# Editing an antibody Fv against ClpS

Our target is the ATP-dependent Clp protease adapter protein ClpS from Kocuria.

Target sequence: MSTSAAPAPVLAPGVLVSAAPAESPTVAREDQAATAMNVPWNVVVWDDPVNLMSYVVYVFRAHFGYSDAKARTLMLEVHHSGRSIVFTGSLEEAEAHVSSLHGYGLWATYEKAGEN

Starting Fv, numbered sequentially along each chain: VH: QVQLQESGPGLVAPSQSLSITCTVSGFSLTDMMVNWVRQPPGKGLEWLGMIDLWGDKAYNSALKSRLSISKDNSKSQVFLKMNSLHTDDTARYYCARTGGTSLLYWGQGTTLTVSS VL: DIVLTQSPASLSASVGETVTITCRASGNADNRLAWYQQKQGKSPQLLVYSASRLLDGVPSRFSGSGSGTQYSLKINSLQPEDFGSYYCQHTDGPRYTFGGGTKLEIK

Structure prediction before any mutation:
């Protein structure tokens, strides 16, 4: 996946400079301060008067591969609470998910976990 | 294009039961939920209950013992039944389709008069 | 759970004036607050959702604002078609709650 030596010489030298931030194994043993600095990112879907509830369920199943039960729960959170945290992960993952959800026509943003 | 239309008996005696039908078009009852709201003459709006796309229901707690909501997806109809009518139940009864956390499409309403 | 208190209960204003209607929630409504207009003899119509987002097709002289427990609907440059009743609404799903309403009379 990230082995695309293709784009912009994803060559070991050039890519190493930009790819280094993606290396996560060494962080696993960091103290609490490092963990706090690496808090995950939430993908948030917001309520929208236009989209059908059944379509939102479909998107959550199709895009995230969620079970029907989980997709229904998340959709009901959007509908009843105005928003739902539908995914939590790295910044890169959150950015990609928000872009994809926009492609489905959903209103989505990302934010650091624990942010008000 | 989304339309909701209520129909009911107009005049009913106290202690009798009421059935009001909401006929919908422009969307499927498997795609969105429908709410019931009433308004006594010269007074404000009172939410009665809802039925969601899977048939799950919620009711106004003060009226729950007298209310029943059901639907027939194939006929595009939602039903409100109310038992043990009082003169205080005199009101205009609306069905409304949700849009996000709001009620986006409303029927024109049907007037129920409870009089002896 | 949340009770919505609208003020004023009634209000008179002239065409061209700016008016503000308030809705106070008994607890944090978290911007899940909507505003409806109801003209005499007609169904309510949604104006504002999510506290401040104007529904497409609603005149821009309407605006919603607020957060937490305090919300407002502002109508700039009143027009004759703006008189009627206004309701705020909250949901803490699946339950919906309406404010008591504000009757706007144009004089």

Every structure and binding change here is a computational prediction, not an observation.

## The Asp47 loop and its neighbors

Our first candidate is VH Asp31Ile + VH Gly100Lys + VH Leu104Gly + VL Ser50His. The old residues touch, respectively, target Leu52 through Ser54, His79, Pro49 and Asp47. The combination is computed to be strongly unfavorable. No reliable pose emerges, so we cannot single out a cause.

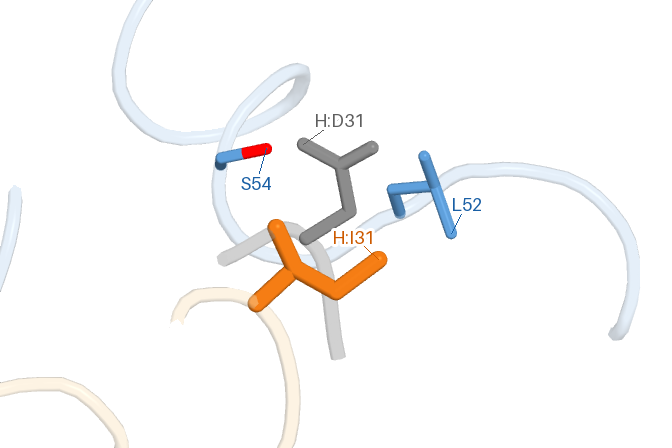
VH Asp31Ile beside Leu52 and Ser54, with the old side chain gray, the new one orange and target residues blue. Only one of the repeated predictions is pictured each time, with dashes for its possible hydrogen bonds; a bond that most other predictions lack is treated as absent in the text.

Next is VL Tyr49Arg, at a framework position resting against target Pro49. This edit is computed to be favorable, and the candidate becomes the incumbent, our best design so far. Arginine keeps that contact. Elsewhere, VH Gly100 gains a backbone hydrogen bond with target Asp48 and VH Trp54 reaches target Val57, while VL Ser50 loses its bond to target Asp47. A positive charge may suit this acidic loop.

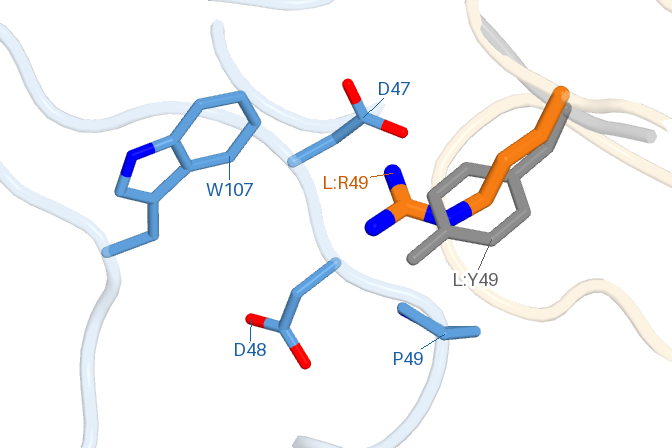
VL Tyr49Arg with target Asp47, Asp48, Pro49 and Trp107.

Now take VL Ser50Lys + VL Pro94Ala, where the old residues only graze target Asp47 and His80, respectively. The pair is computed to be unfavorable. Yet the lysine forms a salt bridge with target Asp47 and meets Trp107, while the VL Gly93 backbone switches its bond from target His80 to His79. These contacts don't readily explain the loss.

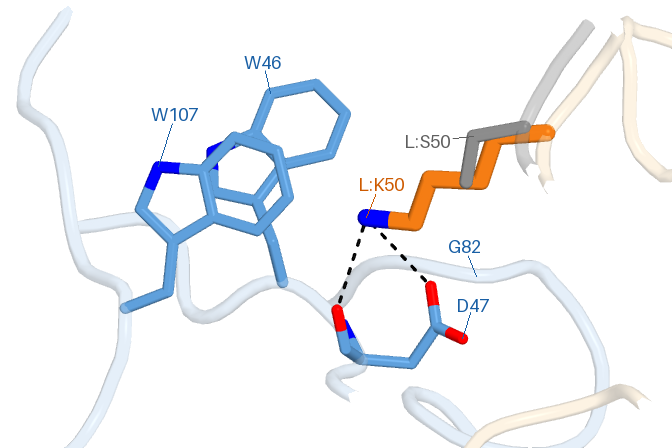
VL Ser50Lys with target Trp46, Asp47, Gly82 and Trp107.

What about VH Thr101Tyr + VL Gly93Ser? The threonine lies against target Asp47 and His79, and the glycine's backbone bonds to target His80. The result is computed to be highly unfavorable, with no dependable pose. Tyrosine may be too bulky here, though the serine could also contribute.

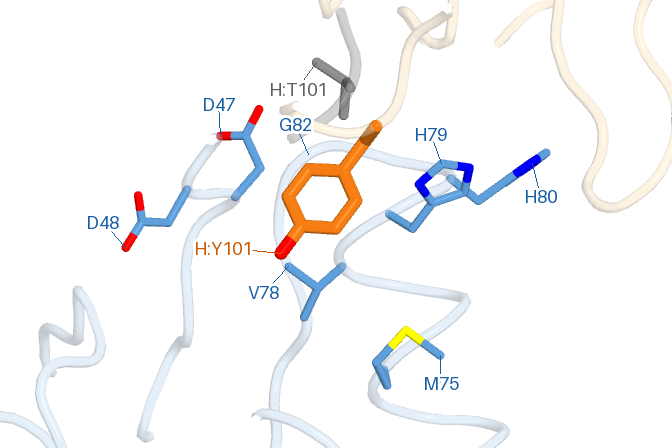
VH Thr101Tyr amid target Asp47, Val78, His79 and Gly82.

VH Met32Glu + VH Thr101Ser changes that same threonine, along with a methionine touching target Leu52 and Met53. Together they are computed to be favorable, and both carry forward. Glutamate keeps the packing and adds a hydrogen bond to the target's Met53 backbone. The serine side chain bonds to target Asp47, whose backbone now also bonds to VL Arg49. An acid plausibly suits the exposed amides where a target helix begins, but neither edit is isolated.

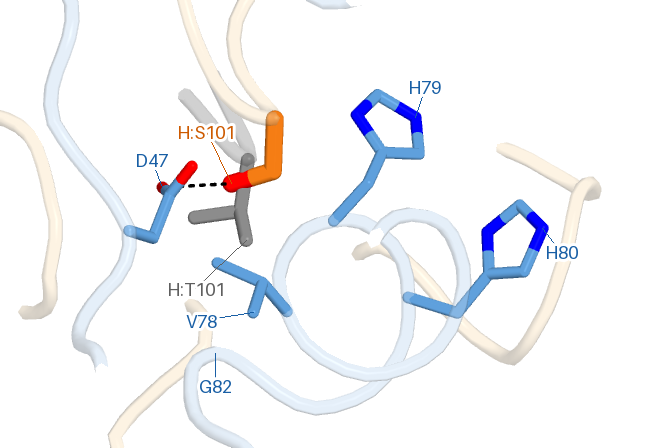
VH Thr101Ser amid target Asp47, Val78, His79 and Gly82.

## The Met53 helix and the adjoining loop

Consider VH Asp31Trp + VH Trp54Arg. The aspartate hydrogen-bonds to target Met53 and Ser54, and the existing tryptophan covers target Val57, Arg72, Met75 and Leu76. This candidate is computed to be strongly unfavorable and cannot be placed with confidence. It probably suffers from crowding the helix start, putting charge on a largely hydrophobic patch, or both.

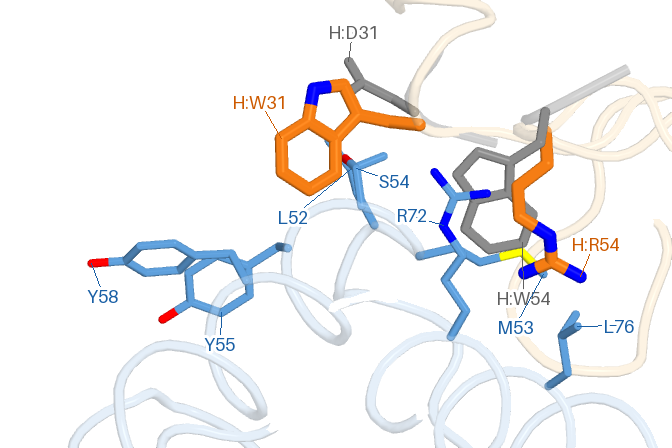
VH Asp31Trp + VH Trp54Arg laid onto the incumbent's pose, near target Leu52, Ser54, Arg72 and Leu76.

We turn to VH Gly100Ser + VH Leu104Glu + VL Arg49Gly + VL Gly93Asp. The VH glycine bonds to target Asp48 and His79, and the VL glycine to His80. The leucine brushes target Pro49, and the arginine touches Pro49 and Asp47. The set is computed to be very unfavorable, leaving no trustworthy pose. Shifting the charge toward negative near an acidic loop may contribute.

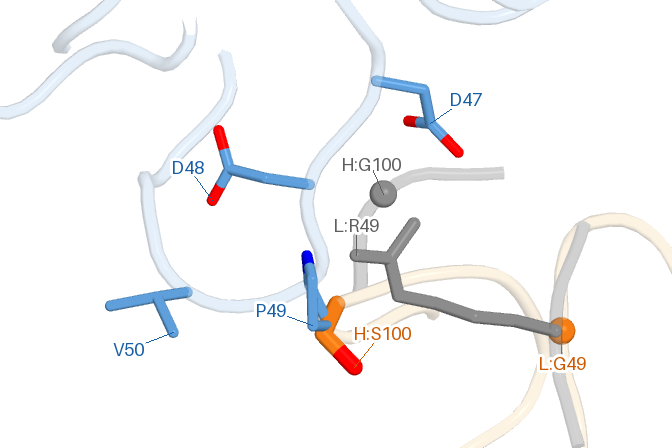
VH Gly100Ser + VL Arg49Gly laid onto the incumbent's pose, beside target Asp47 through Val50.

In VH Asp31Leu + VL Arg53Tyr, we replace the aspartate bonded to target Met53 and Ser54, and an arginine lying on target Trp107. The effect is computed to be sharply unfavorable. Leucine retains target Leu52 and a backbone bond with Ser54, but loses the other hydrogen bonds. Tyrosine meets target Pro7 instead, and VH Gly100 releases target Asp48. Any of these losses could matter.

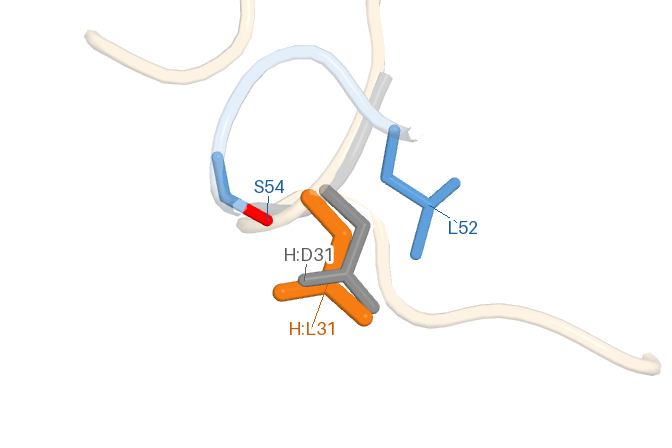
VH Asp31Leu near target Leu52 and Ser54, with the old binder laid onto the new pose.

Next comes VH Leu53Ile + VH Gly99Ser + VL Arg49Met + VL Gly93Arg. On the target, the leucine touches Met53 and Ser54, the VH glycine skims Asp48 and Pro49, the arginine holds Asp47 and Pro49, and the VL glycine bonds to His80. These edits are computed to be strongly unfavorable. Without a reliable pose, the cause stays open.

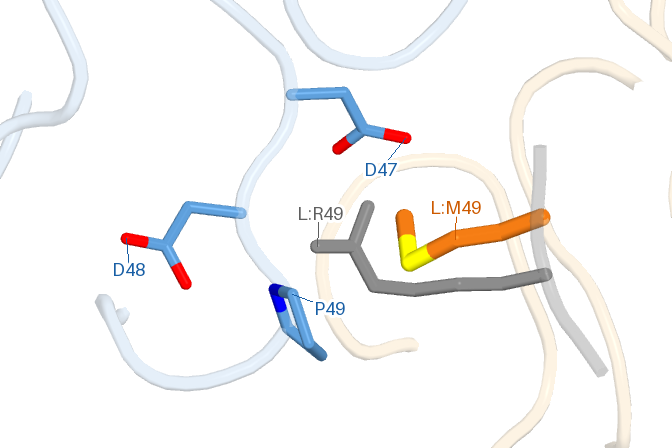
VL Arg49Met beside target Asp47, Asp48 and Pro49.

VH Glu32Asn + VH Ser101Thr alters the side chains bonded to target Met53 and Asp47. This pair is computed to be highly unfavorable, and its placement is uncertain. Since earlier designs accommodate threonine, suspicion leans toward the shorter, neutral asparagine.

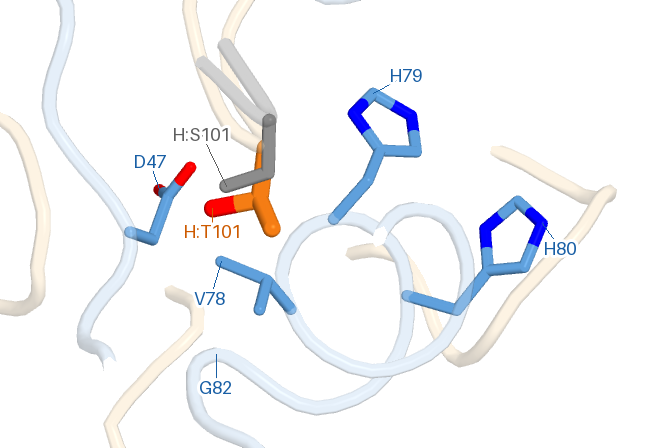
VH Ser101Thr laid onto the incumbent's pose, near target Asp47, His79 and Gly82.

## Around the helix bearing Arg72 and His79

Here is a single edit, VL Pro94Asp, at a proline resting on target His80. It is computed to be strongly unfavorable. The binder adopts a different pose, with the aspartate touching target Ala69 and forming a salt bridge with Arg72. That charge pair apparently cannot make up for leaving the earlier arrangement.

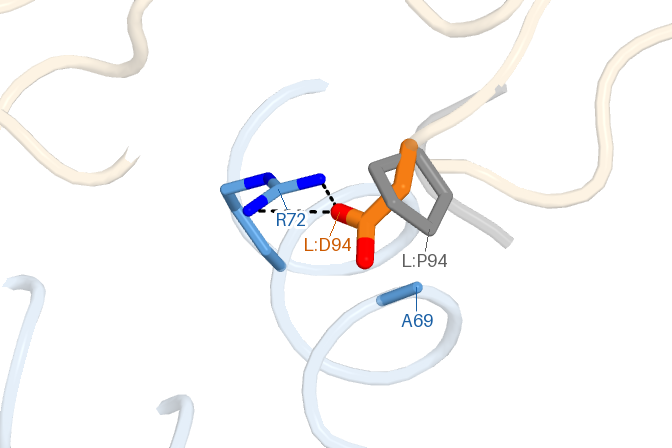
VL Pro94Asp near target Ala69 and Arg72, with the old binder laid onto the new pose.

With VH Trp54Gln + VL Arg53Phe, we change the ring covering target Val57, Arg72, Met75 and Leu76, and the arginine on target Trp107. The candidate is computed to be very unfavorable. Glutamine keeps only target Arg72, and phenylalanine finds no stable partner. Lost packing is a likely explanation.

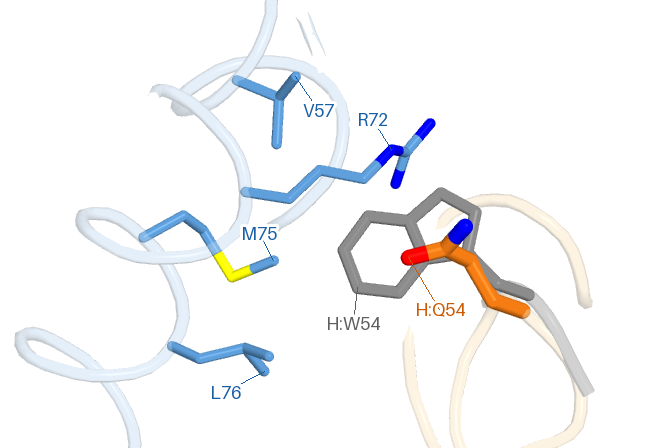
VH Trp54Gln with target Val57, Arg72, Met75 and Leu76.

VH Ser101Arg + VL Arg49Glu replaces residues that both hydrogen-bond to target Asp47. The outcome is computed to be heavily unfavorable. The new arginine lies against target His79 and Gly82, the glutamate makes no lasting contact, and both bonds disappear, as does the one from VH Gly100 to target Asp48. Crowding and repulsion from the acidic loop are both plausible.

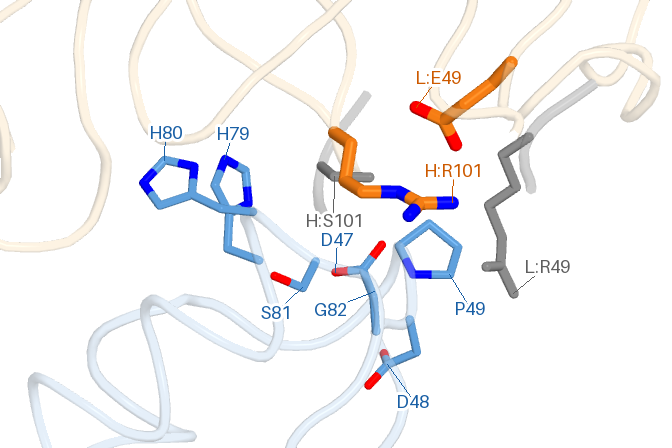
VH Ser101Arg + VL Arg49Glu with target Asp47, Asp48, Pro49, His79 and Gly82.

How about VL Tyr96Arg, where the tyrosine just brushes target His79? This is computed to be roughly neutral, so the incumbent stays. Arginine hydrogen-bonds to that histidine, but VL Gly93 and VL Pro94 lose their hold on target His80. Gain and loss may cancel.

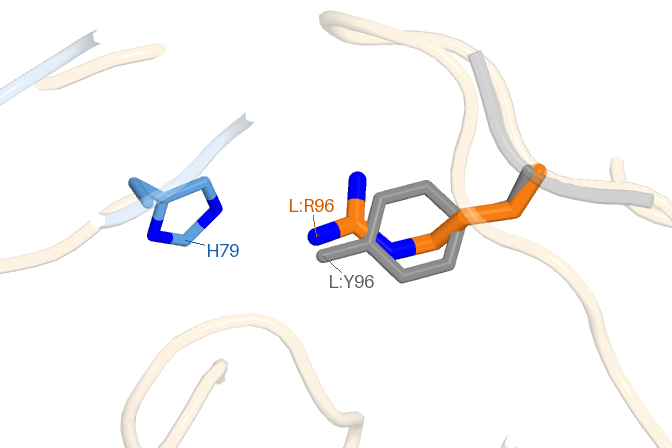
VL Tyr96Arg beside target His79.

Now consider VH Met33Glu + VH Trp54Phe + VL Thr91Lys + VL Pro94Asp. The methionine touches target Met53 and His79, and the tryptophan covers the patch around target Met75. The threonine grazes target His80, where the proline rests. This set is computed to be favorable and becomes the incumbent.

Glutamate hydrogen-bonds to target His79, while phenylalanine keeps target Arg72, Met75 and Leu76. Lysine lies along both histidines, and aspartate stays on target His80, although VL Arg49 loses its bond to target Asp47. Polar partners around the histidines may explain the gain, but no single edit earns the credit. Notice that VL Pro94Asp alone is computed to be strongly unfavorable, so context appears to matter.

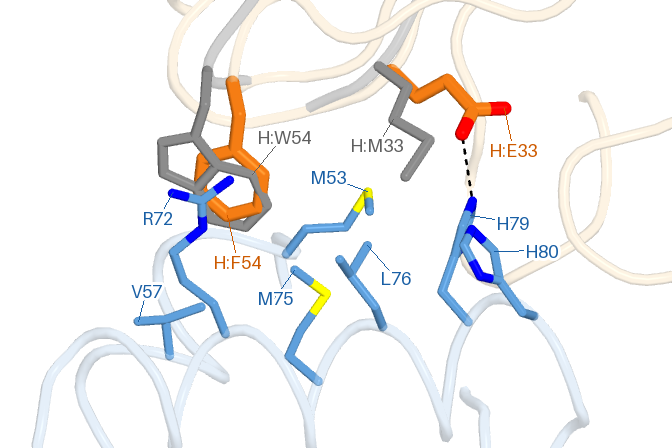
VH Trp54Phe + VH Met33Glu with target Met53, Arg72, Met75, Leu76 and His79.

## The backbone contacts at Met53, His80 and Asp48

Our next candidate is VH Glu32Arg + VL Arg49Ala + VL Lys91Arg + VL Gly93Ser. On the target, the old residues meet, in order, Leu52 and Met53, Pro49, both histidines, and the His80 backbone. The combination is computed to be strongly unfavorable and yields no convincing pose. Reversing the charge at the helix start is one possible cause.

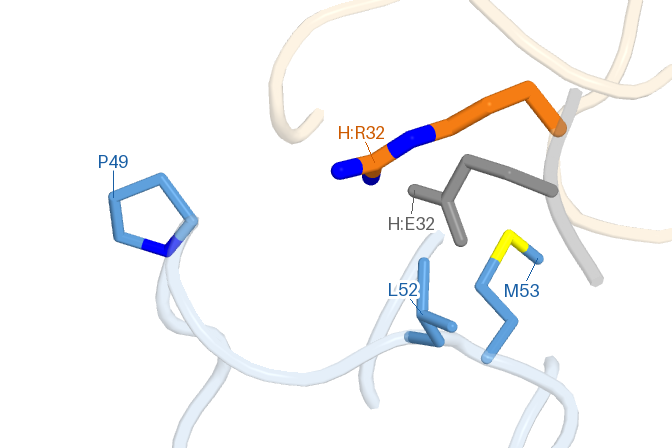
VH Glu32Arg near target Pro49, Leu52 and Met53.

Take VH Asp31Met + VH Glu33His + VL Arg53Leu + VL Gly93Gln, at positions touching target Leu52 through Ser54, His79, Trp107 and His80, respectively. These are computed to be highly unfavorable. The pose is unresolved, so we can only suspect the loss of the acids' hydrogen bonds.

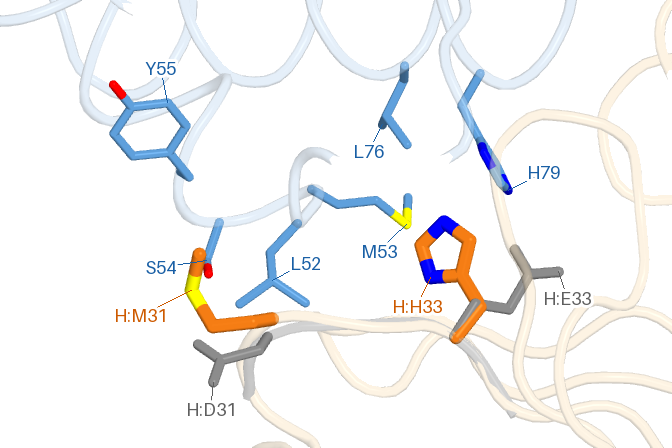
VH Asp31Met + VH Glu33His laid onto the incumbent's pose, near target Leu52, Met53, Ser54 and His79.

In VH Gly100Tyr + VL Arg49Val, the glycine starts out bonded to target Asp48 and His79, with the arginine against target Pro49. The pair is computed to be sharply unfavorable. Tyrosine now touches that proline but lacks the glycine's bonds, and valine has no steady partner. VH Ser101 gains a bond to target His79, while VL Gly93 loses its bond with target His80. The added ring may displace the binder's loop.

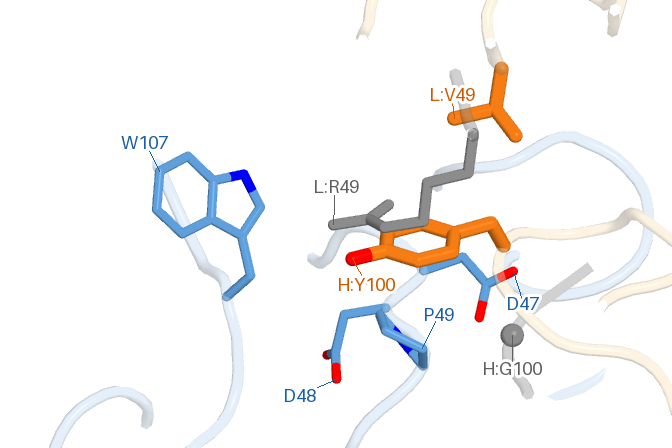
VH Gly100Tyr + VL Arg49Val with target Asp47, Asp48, Pro49 and Trp107.

## The whole interface

The best design carries VH Met32Glu + VH Met33Glu + VH Trp54Phe + VH Thr101Ser + VL Tyr49Arg + VL Thr91Lys + VL Pro94Asp. It is computed to be far more favorable than the start, with a confidently predicted interface.

Its sequence: VH: QVQLQESGPGLVAPSQSLSITCTVSGFSLTDEEVNWVRQPPGKGLEWLGMIDLFGDKAYNSALKSRLSISKDNSKSQVFLKMNSLHTDDTARYYCARTGGSSLLYWGQGTTLTVSS VL: DIVLTQSPASLSASVGETVTITCRASGNADNRLAWYQQKQGKSPQLLVRSASRLLDGVPSRFSGSGSGTQYSLKINSLQPEDFGSYYCQHKDGDRYTFGGGTKLEIK

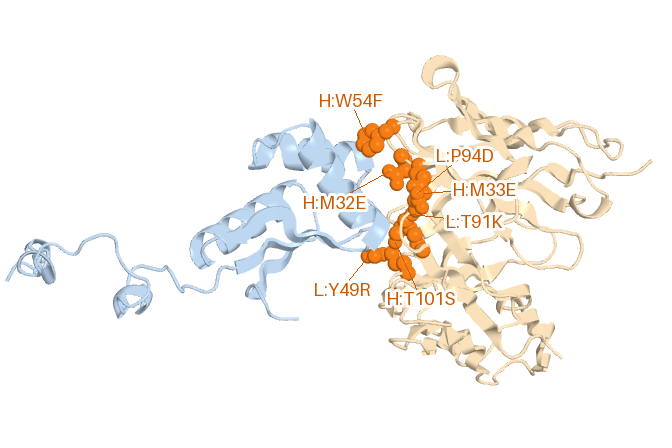
The final complex, with the target pale blue, the binder pale orange and side chains that differ from the start as orange spheres.

So what does ClpS want? At the start of its Met53 helix, the predictions favor acidic hydrogen-bond acceptors, VH Asp31 and VH Glu32. Along its Asp47 loop, they favor small residues, VH Gly100 and VH Ser101, with positive VL Arg49 nearby. They prefer an aromatic ring at VH 54 against target Met75 and Leu76, and VL Arg53 against target Trp107. Around target His79 and His80, they favor VH Glu33, VL Lys91 and VL Asp94 together, with VL Gly93 retained.

The predictions argue against bulk at VH 100 and VH 101, hydrophobic replacements at VH 31, acid facing the acidic loop, and salt bridges bought by disturbing the pose. Most of these preferences come from combined edits, so they remain inferences at any one position.